Biochemist: The target is the dihydrolipoyllysine-residue acetyltransferase component of the acetoin cleaving system, with this sequence: MAIAHRRIGTGPLRVIVLHDWFGTSANWGSVLDHLDPEGFSYAFLDYRGYGERRDVAGRYSLPEIADDVLELADQLGWDTFSLLGHSMGGKAVQQVLVRAPERIEKLIGLAPVPASPYAMDDQTHALFHGAAEDPEKRRTILDLVTGNRASRHWLDRMVAHSLAVSRPEAFAAYLASWQPADLSAAVKGNTVPVLVLVGEYDLALTAEVMRATWQAWYPNCRIVTIPGSGHYPPHETPVAFATEVEAFLRA

The starting design is a 69-residue minibinder: RRLTKAEFDALRQLGVYYQFFYFNPDTDGIDDALEDARETLEKYPDHEKIAEAAEIAIAFLERKRRARQ

Backbone model:
């Protein structure tokens, strides 16, 4: 029954961290070097079908991630906690918020998918929905969201890692869950403090999109654009990422 | 190959037009966005990514404009 997760720190500020579509609990760049282990307790979840939970069967959906987050919080004895969600994880943290609003202290979106359905033209739809077993499509997505600025080596390593640590059927199923889901009516007006971090070079999830969605729906939302980063600030600008996160959580 | 700053800005703006009018179909400015997308296509005719993004944005904005009438 224990939910596998990665822990950093033993501090009083409690955070459950949800990875992106390509990631795991372990794929956060050099973030360990920059987080304060005495001020914070971070718990990094692996979704079912990913990472340490690669062999855990599931529906591979946002509601299931929310169930597992709440189970993890109970396992840790965390009555209240903050959430940090990256990309699809940014939509997943909103599913948790809707499910158990009394348990959520603060919410951080890192290049987060908004609560609304994610708009895709036909070519983007074919690219994303065809990527589960296609390394070149995965690389194209990563190159797009990092603004065509990431090194070939980094892109190749990210693709290889993503293919190795996730089940293709889980990868496809999470997309089928997060892309069309619409939580916007349920989150509108929620006064939870929100920080949205968006990379300067992210071509898919821009500050303008965040203003039209997150900031329009959450009255206590602040958007910070991170210079020099695309979709992966923990890899691209890890010090700026950690600094913004912890400053917000301490406030 | 890396985008120049101007090429990056063009791609970003085209994506913004698509996303913005997807969420705000009745907001003023669709004619200006369409004109800018067409000018961008003319400025970058040989840049495959920009030309494709511009054509997608133009088609989308034209469809949204028709739907407002």

Where does it sit?

Structural biologist: Its first helix lies across the target's loop around Ala119 and the stretch from Tyr201 to Thr213, while its N-terminal loop meets the target's Asn148 and Arg149. All the structures and shifts in binding here are predictions, not measurements.

Biochemist: Does Y22L in the binder weaken binding?

Structural biologist: Yes, it is predicted to. Tyr22, in helix 1, rests against the target's Ala119. Leucine may be too short to replace that ring, though the mutant has no reliable placement to inspect.

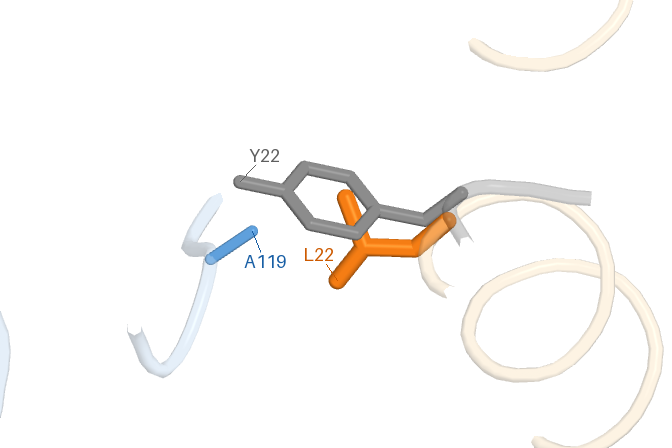
Y22L beside target Ala119, with the old side chain gray, the new one orange and the target blue. These views use one predicted model apiece and draw its polar contacts as dashes; the text counts only contacts that most of the models share.

Biochemist: Where does L3V stand relative to the parent sequence?

Structural biologist: Behind it in predicted binding. Leu3, in the N-terminal loop, touches the target's Asn148 and hydrogen-bonds to it through its own backbone. The mutant's position is uncertain, but shorter, beta-branched valine might fit this spot less well.

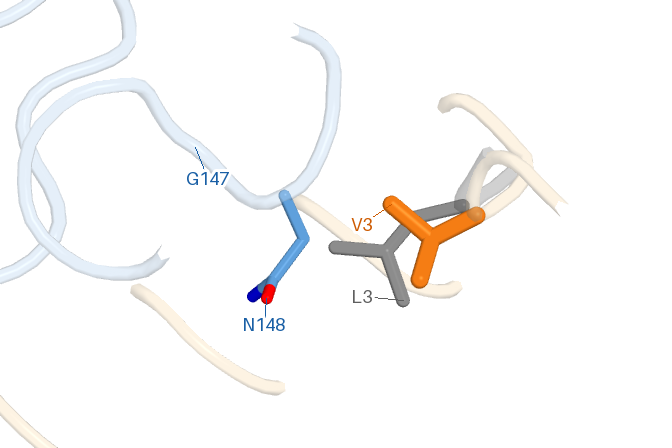
L3V with target Gly147 and Asn148.

Biochemist: Does binding get worse or better with R2E?

Structural biologist: Worse, the prediction says. The loop's Arg2 lies along the target's Arg149 and hydrogen-bonds to its backbone. Glutamate removes a pairing of like charges, yet no dependable complex emerges, so arginine's contacts may outweigh the repulsion.

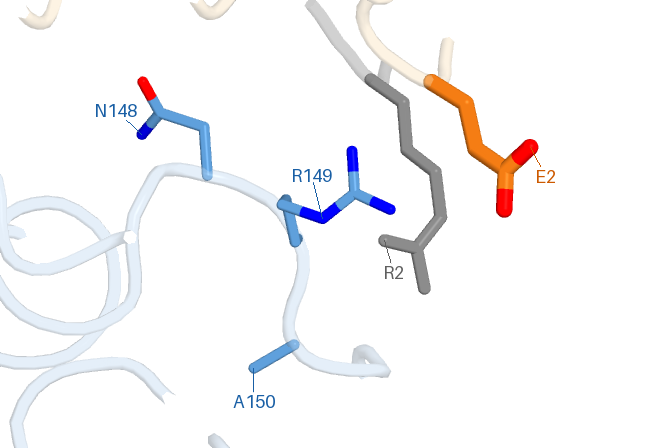
R2E with target Asn148, Arg149 and Ala150.

Biochemist: What would you anticipate from R12K?

Structural biologist: A predicted improvement. Arg12 in helix 1 forms a salt bridge with the target's Glu208. Lysine keeps it and also settles against the target's Leu203 and Thr206, perhaps because its slimmer tip fits more easily. The binder's Phe8 now reaches target Gly147 too. This mutant becomes the parent sequence.

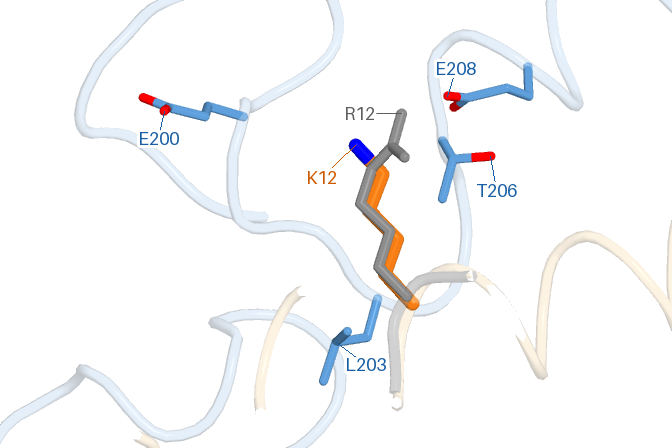
R12K with target Leu203, Thr206 and Glu208.

Biochemist: Does L11T weaken binding?

Structural biologist: Yes, the computed loss is large. Leu11 in helix 1 meets the target's Leu203. The mutant cannot be placed reliably, but small, polar threonine is probably a poor partner for that hydrophobic side chain.

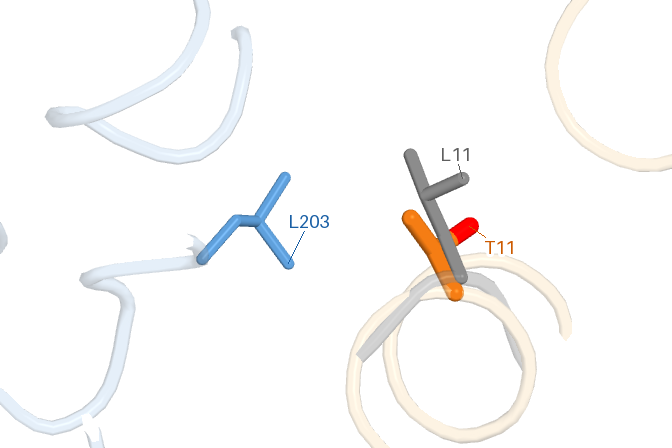
L11T with target Leu203.

Biochemist: How does F8I compare with the parent sequence?

Structural biologist: It is predicted to fall far behind. Phe8 in helix 1 spans the target's Gly147, Tyr201 and Leu203. Isoleucine is hydrophobic too, yet gives no convincing arrangement, which suggests that the broad, flat ring matters.

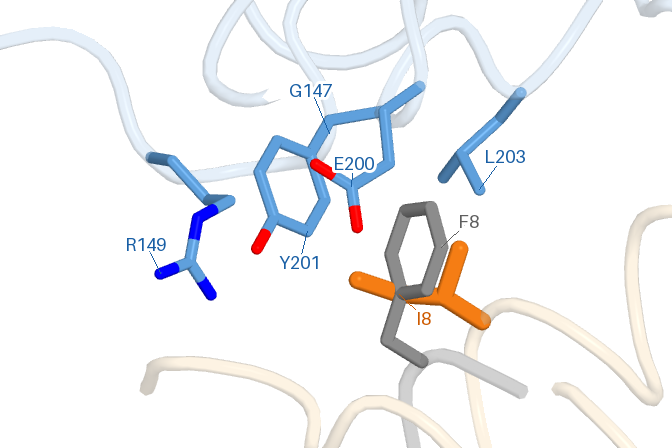
F8I with target Gly147, Tyr201 and Leu203.

Biochemist: Is binding worse or better with A37L?

Structural biologist: Worse, as modelled. Neither residue at this helix 2 position keeps contact with the target, but the binder's Tyr18 loses its contact with target Ala119 and its hydrogen bond to the Met120 backbone. The extra bulk may act indirectly, by nudging the binder's helices.

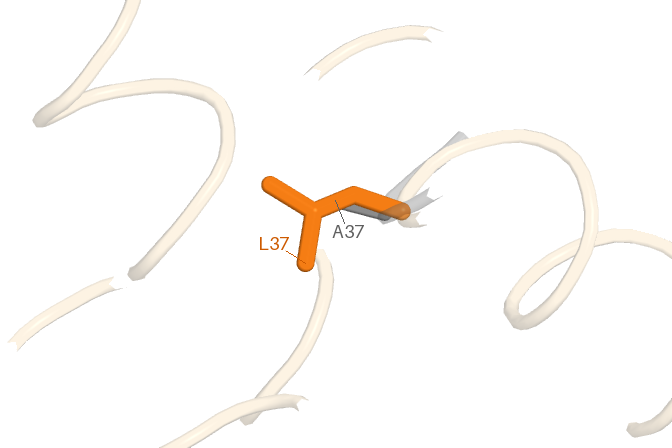
A37L, with no target residue near enough to draw.

Biochemist: What would you expect from L3F+G15I+F20H?

Structural biologist: A large predicted improvement. In helix 1, Ile15 reaches the target's Leu203, where glycine offered no lasting contact. Phe20 only grazed the target's Ala212, whereas His20 lies against Glu208 and hydrogen-bonds to it. In the loop, Phe3 still touches target Asn148 but loses the backbone hydrogen bond.

The binder also shifts. Its Arg1 backbone bonds to target Asn148, and its Lys12 and Gln19 bond to the backbones of target Glu200 and Ala204, respectively. Lys12 gives up the Glu208 salt bridge and the Thr206 contact, and Tyr18 leaves Ala119. Covering Leu203 and giving Glu208 a new polar partner could both help, but their effects cannot be separated. All three changes enter the parent sequence.

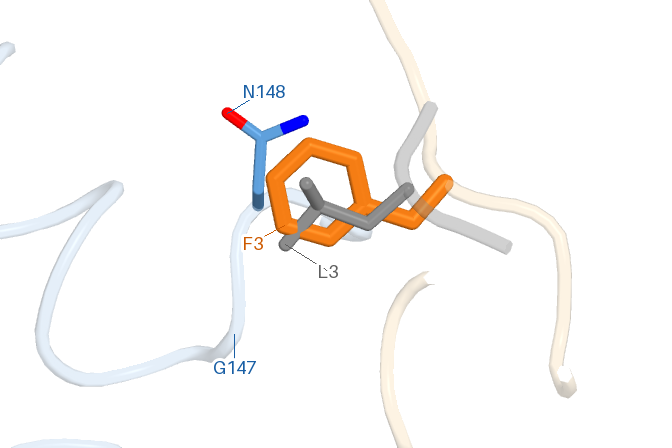
L3F with target Gly147 and Asn148.

Biochemist: Does F8E weaken binding?

Structural biologist: Yes, sharply, according to the prediction, and no trustworthy complex results. Glutamate would put a charge where the ring covers the target's Gly147, Tyr201 and Leu203, again pointing to a need for broad nonpolar contact.

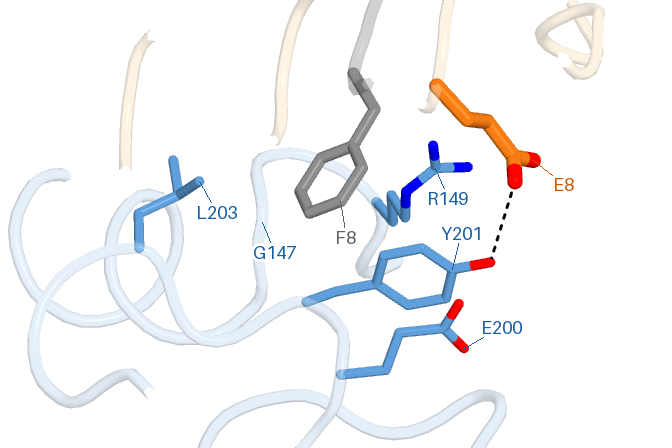
F8E with target Gly147, Tyr201 and Leu203.

Biochemist: Where does R1H+L11F+H20N stand?

Structural biologist: Far behind the parent sequence in computed binding. His1 only brushes target Asn148, although the Phe3 backbone takes over the hydrogen bond. Asn20 loses histidine's hold on target Glu208. Phe11 still meets target Leu203, but Ile15 no longer does, possibly through crowding. No single change can be blamed.

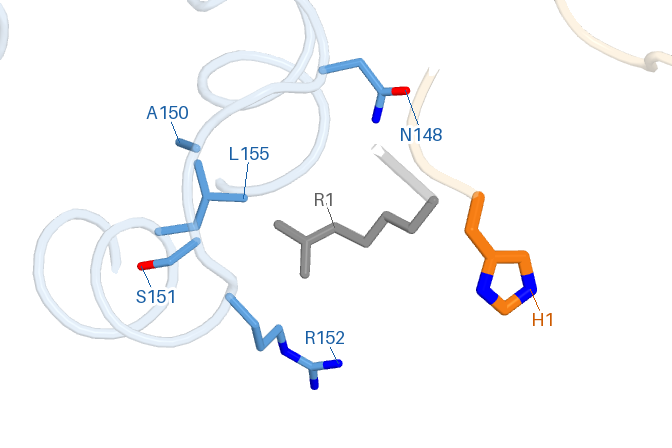
R1H with target Asn148, Ala150 and Ser151.

Biochemist: Does R1S+R2Y+Q19L make binding worse or better?

Structural biologist: Much worse, by prediction. Gln19 in helix 1 hydrogen-bonds to the target's Thr206 and Ala204 backbone. Leucine retains only the contact with target Val209, and neighbouring His20 lets go of Glu208. Ser1 loses the backbone bond to target Asn148, which Phe3 picks up, while Tyr2 touches Asn148 as well as Arg149. The binder's Tyr18 and Ile56 gain contact with target Asp121, but the lost polar bonds plausibly count for more.

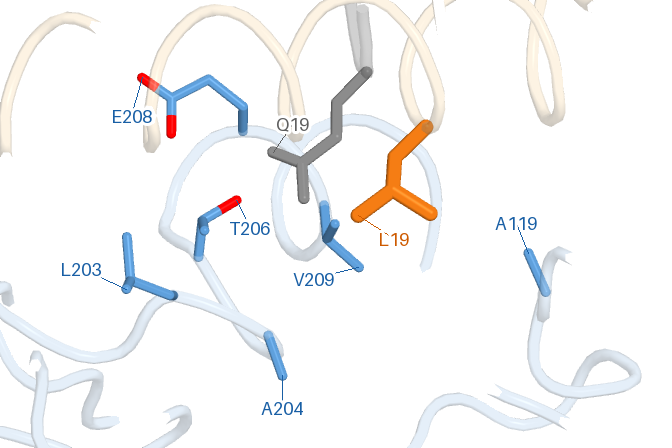
Q19L with target Ala204, Thr206 and Val209.

Biochemist: What outcome would you anticipate for K12R+H20R+K49L?

Structural biologist: A steep predicted decline. In the parent sequence, Lys12 engages the target's Glu200 backbone and Leu203, His20 engages Glu208, and Lys49 in helix 3 has no regular partner. Arginine already fared worse at position 12, but with the mutant's placement unresolved, the cause stays open.

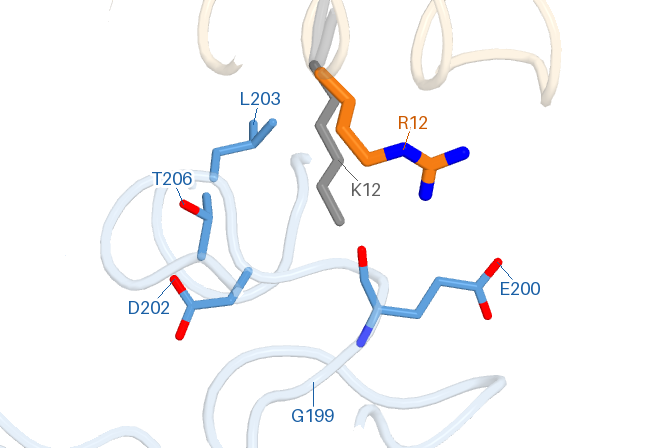
K12R, laid onto the parent sequence's pose, with target Glu200, Leu203 and Thr206.

Biochemist: Does R1D+L11V+K12T weaken binding?

Structural biologist: Yes, a large drop is predicted. Asp1 loses the backbone bond to target Asn148. Val11 still touches target Leu203, but Thr12 scarcely reaches it and lacks the bond to Glu200. Phe8 slips off target Gly147, and His20 no longer presses on Glu208. Binder Lys49 gains a salt bridge to target Asp143 and Ile56 meets Asp121, apparently too little to offset those losses.

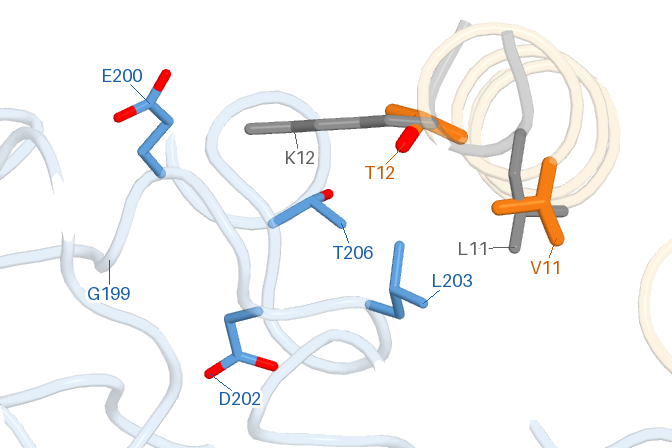
L11V+K12T with target Glu200, Leu203 and Thr206.

Biochemist: Where does F3L stand against the parent sequence?

Structural biologist: About level in predicted binding, so Phe3 stays. Both residues lean on the target's Asn148. Leucine adds a backbone-to-backbone hydrogen bond there, and binder Lys49 also touches Asn148, without clear benefit. That suggests the earlier triple change owed its gain mainly to G15I, F20H or both.

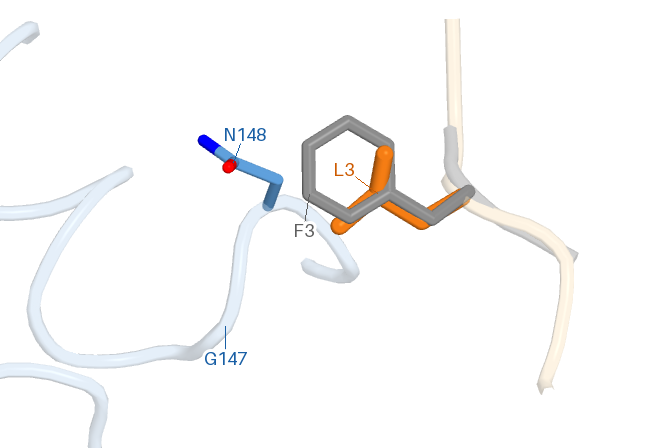
F3L with target Gly147 and Asn148.

Biochemist: Is binding worse or better with R2I+F8L+E52L?

Structural biologist: Far worse, as computed, with no well-defined complex. The changes replace Arg2 beside target Arg149, the Phe8 ring over Tyr201 and Leu203, and helix 3's Glu52, which skims target Gln123. Losing the ring fits the other position 8 results, though it isn't isolated here.

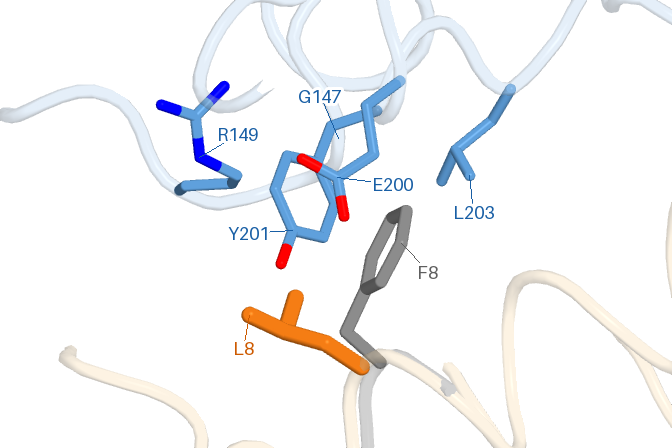
F8L with target Gly147, Tyr201 and Leu203.

Biochemist: What would you expect of F23Y?

Structural biologist: An improvement in predicted binding. Phe23 in helix 1 covers the target's Val209, Ala212 and Thr213. Tyrosine keeps those and extends to Ala119, so its extra reach may be what helps. Binder Ile56 gains target Asp121 and Gln123, and the backbone bond to Asn148 passes from Arg1 to Phe3. Tyr23 joins the parent sequence.

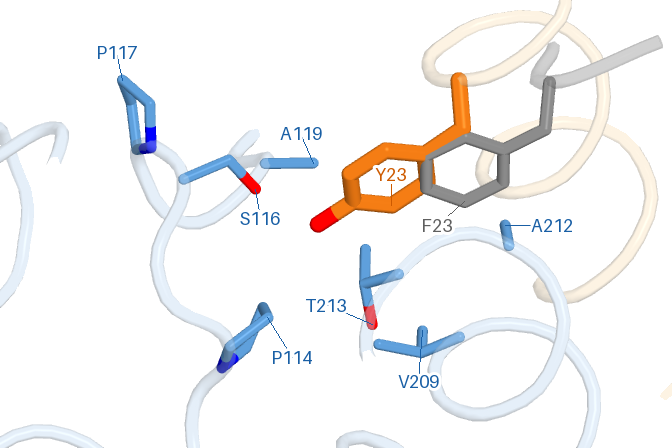
F23Y with target Ala119, Val209, Ala212 and Thr213.

Biochemist: Does Y18I weaken binding?

Structural biologist: No, predicted binding looks unaffected, and Tyr18 stays. This helix 1 tyrosine lies against the target's Met120 and Asp121 and hydrogen-bonds to their backbones, whereas isoleucine makes no persistent contact. Leu11 also leaves target Leu203 and Tyr23 leaves Ala119, while Glu52 trades packing against Gln123 for a hydrogen bond. The contacts don't explain why this costs so little.

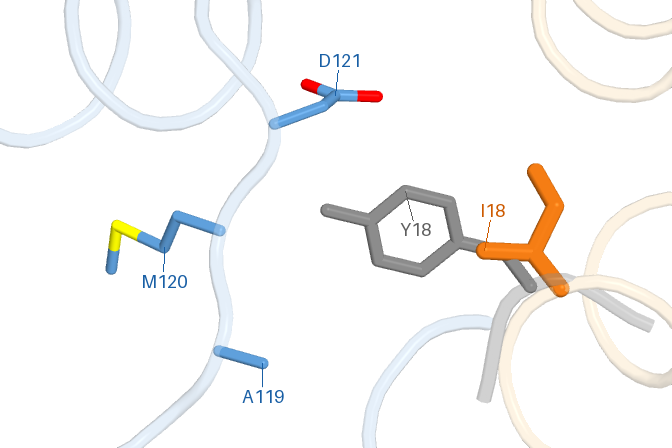
Y18I with target Ala119, Met120 and Asp121.

Biochemist: Which design is best overall?

Structural biologist: The one carrying L3F+R12K+G15I+F20H+F23Y, predicted to bind far better than the start, with a confidently modelled interface: RRFTKAEFDALKQLIVYYQHFYYNPDTDGIDDALEDARETLEKYPDHEKIAEAAEIAIAFLERKRRARQ

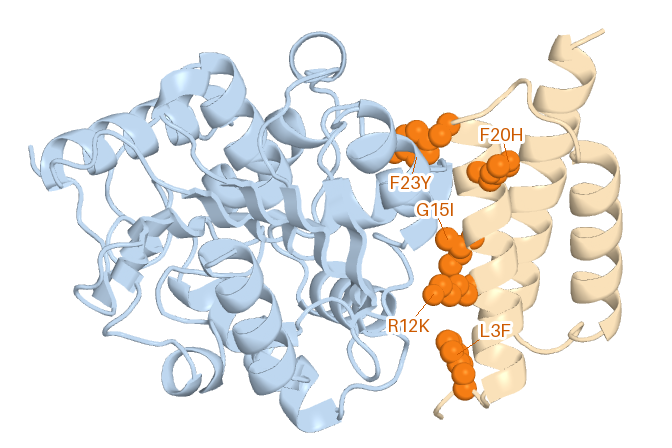
The final complex, with the target pale blue, the binder pale orange and side chains that differ from the start as orange spheres.

Biochemist: So what does this target want from a binder?

Structural biologist: The predictions favor a first helix that surrounds the target's Leu203 with nonpolar surface: the ring of Phe8, the aliphatic Leu11 and Ile15, and lysine rather than arginine at 12. Further along, they favor hydrogen-bonding side chains, Gln19 for target Ala204 and Thr206 and His20 for Glu208, although the evidence for positions 15, 19 and 20 comes only from combined changes. Tyrosines at 22 and 23 suit the target's Ala119, with Tyr23 also covering Val209, Ala212 and Thr213. In the binder's loop, Arg2 and either leucine or phenylalanine at 3 suit target Arg149 and Asn148, and position 18 in the helix tolerates isoleucine.

They disfavor removing the ring at 8 or 22, and placing threonine at 11, valine at 3, glutamate at 2 or leucine at 37, even though that last position lies away from the interface.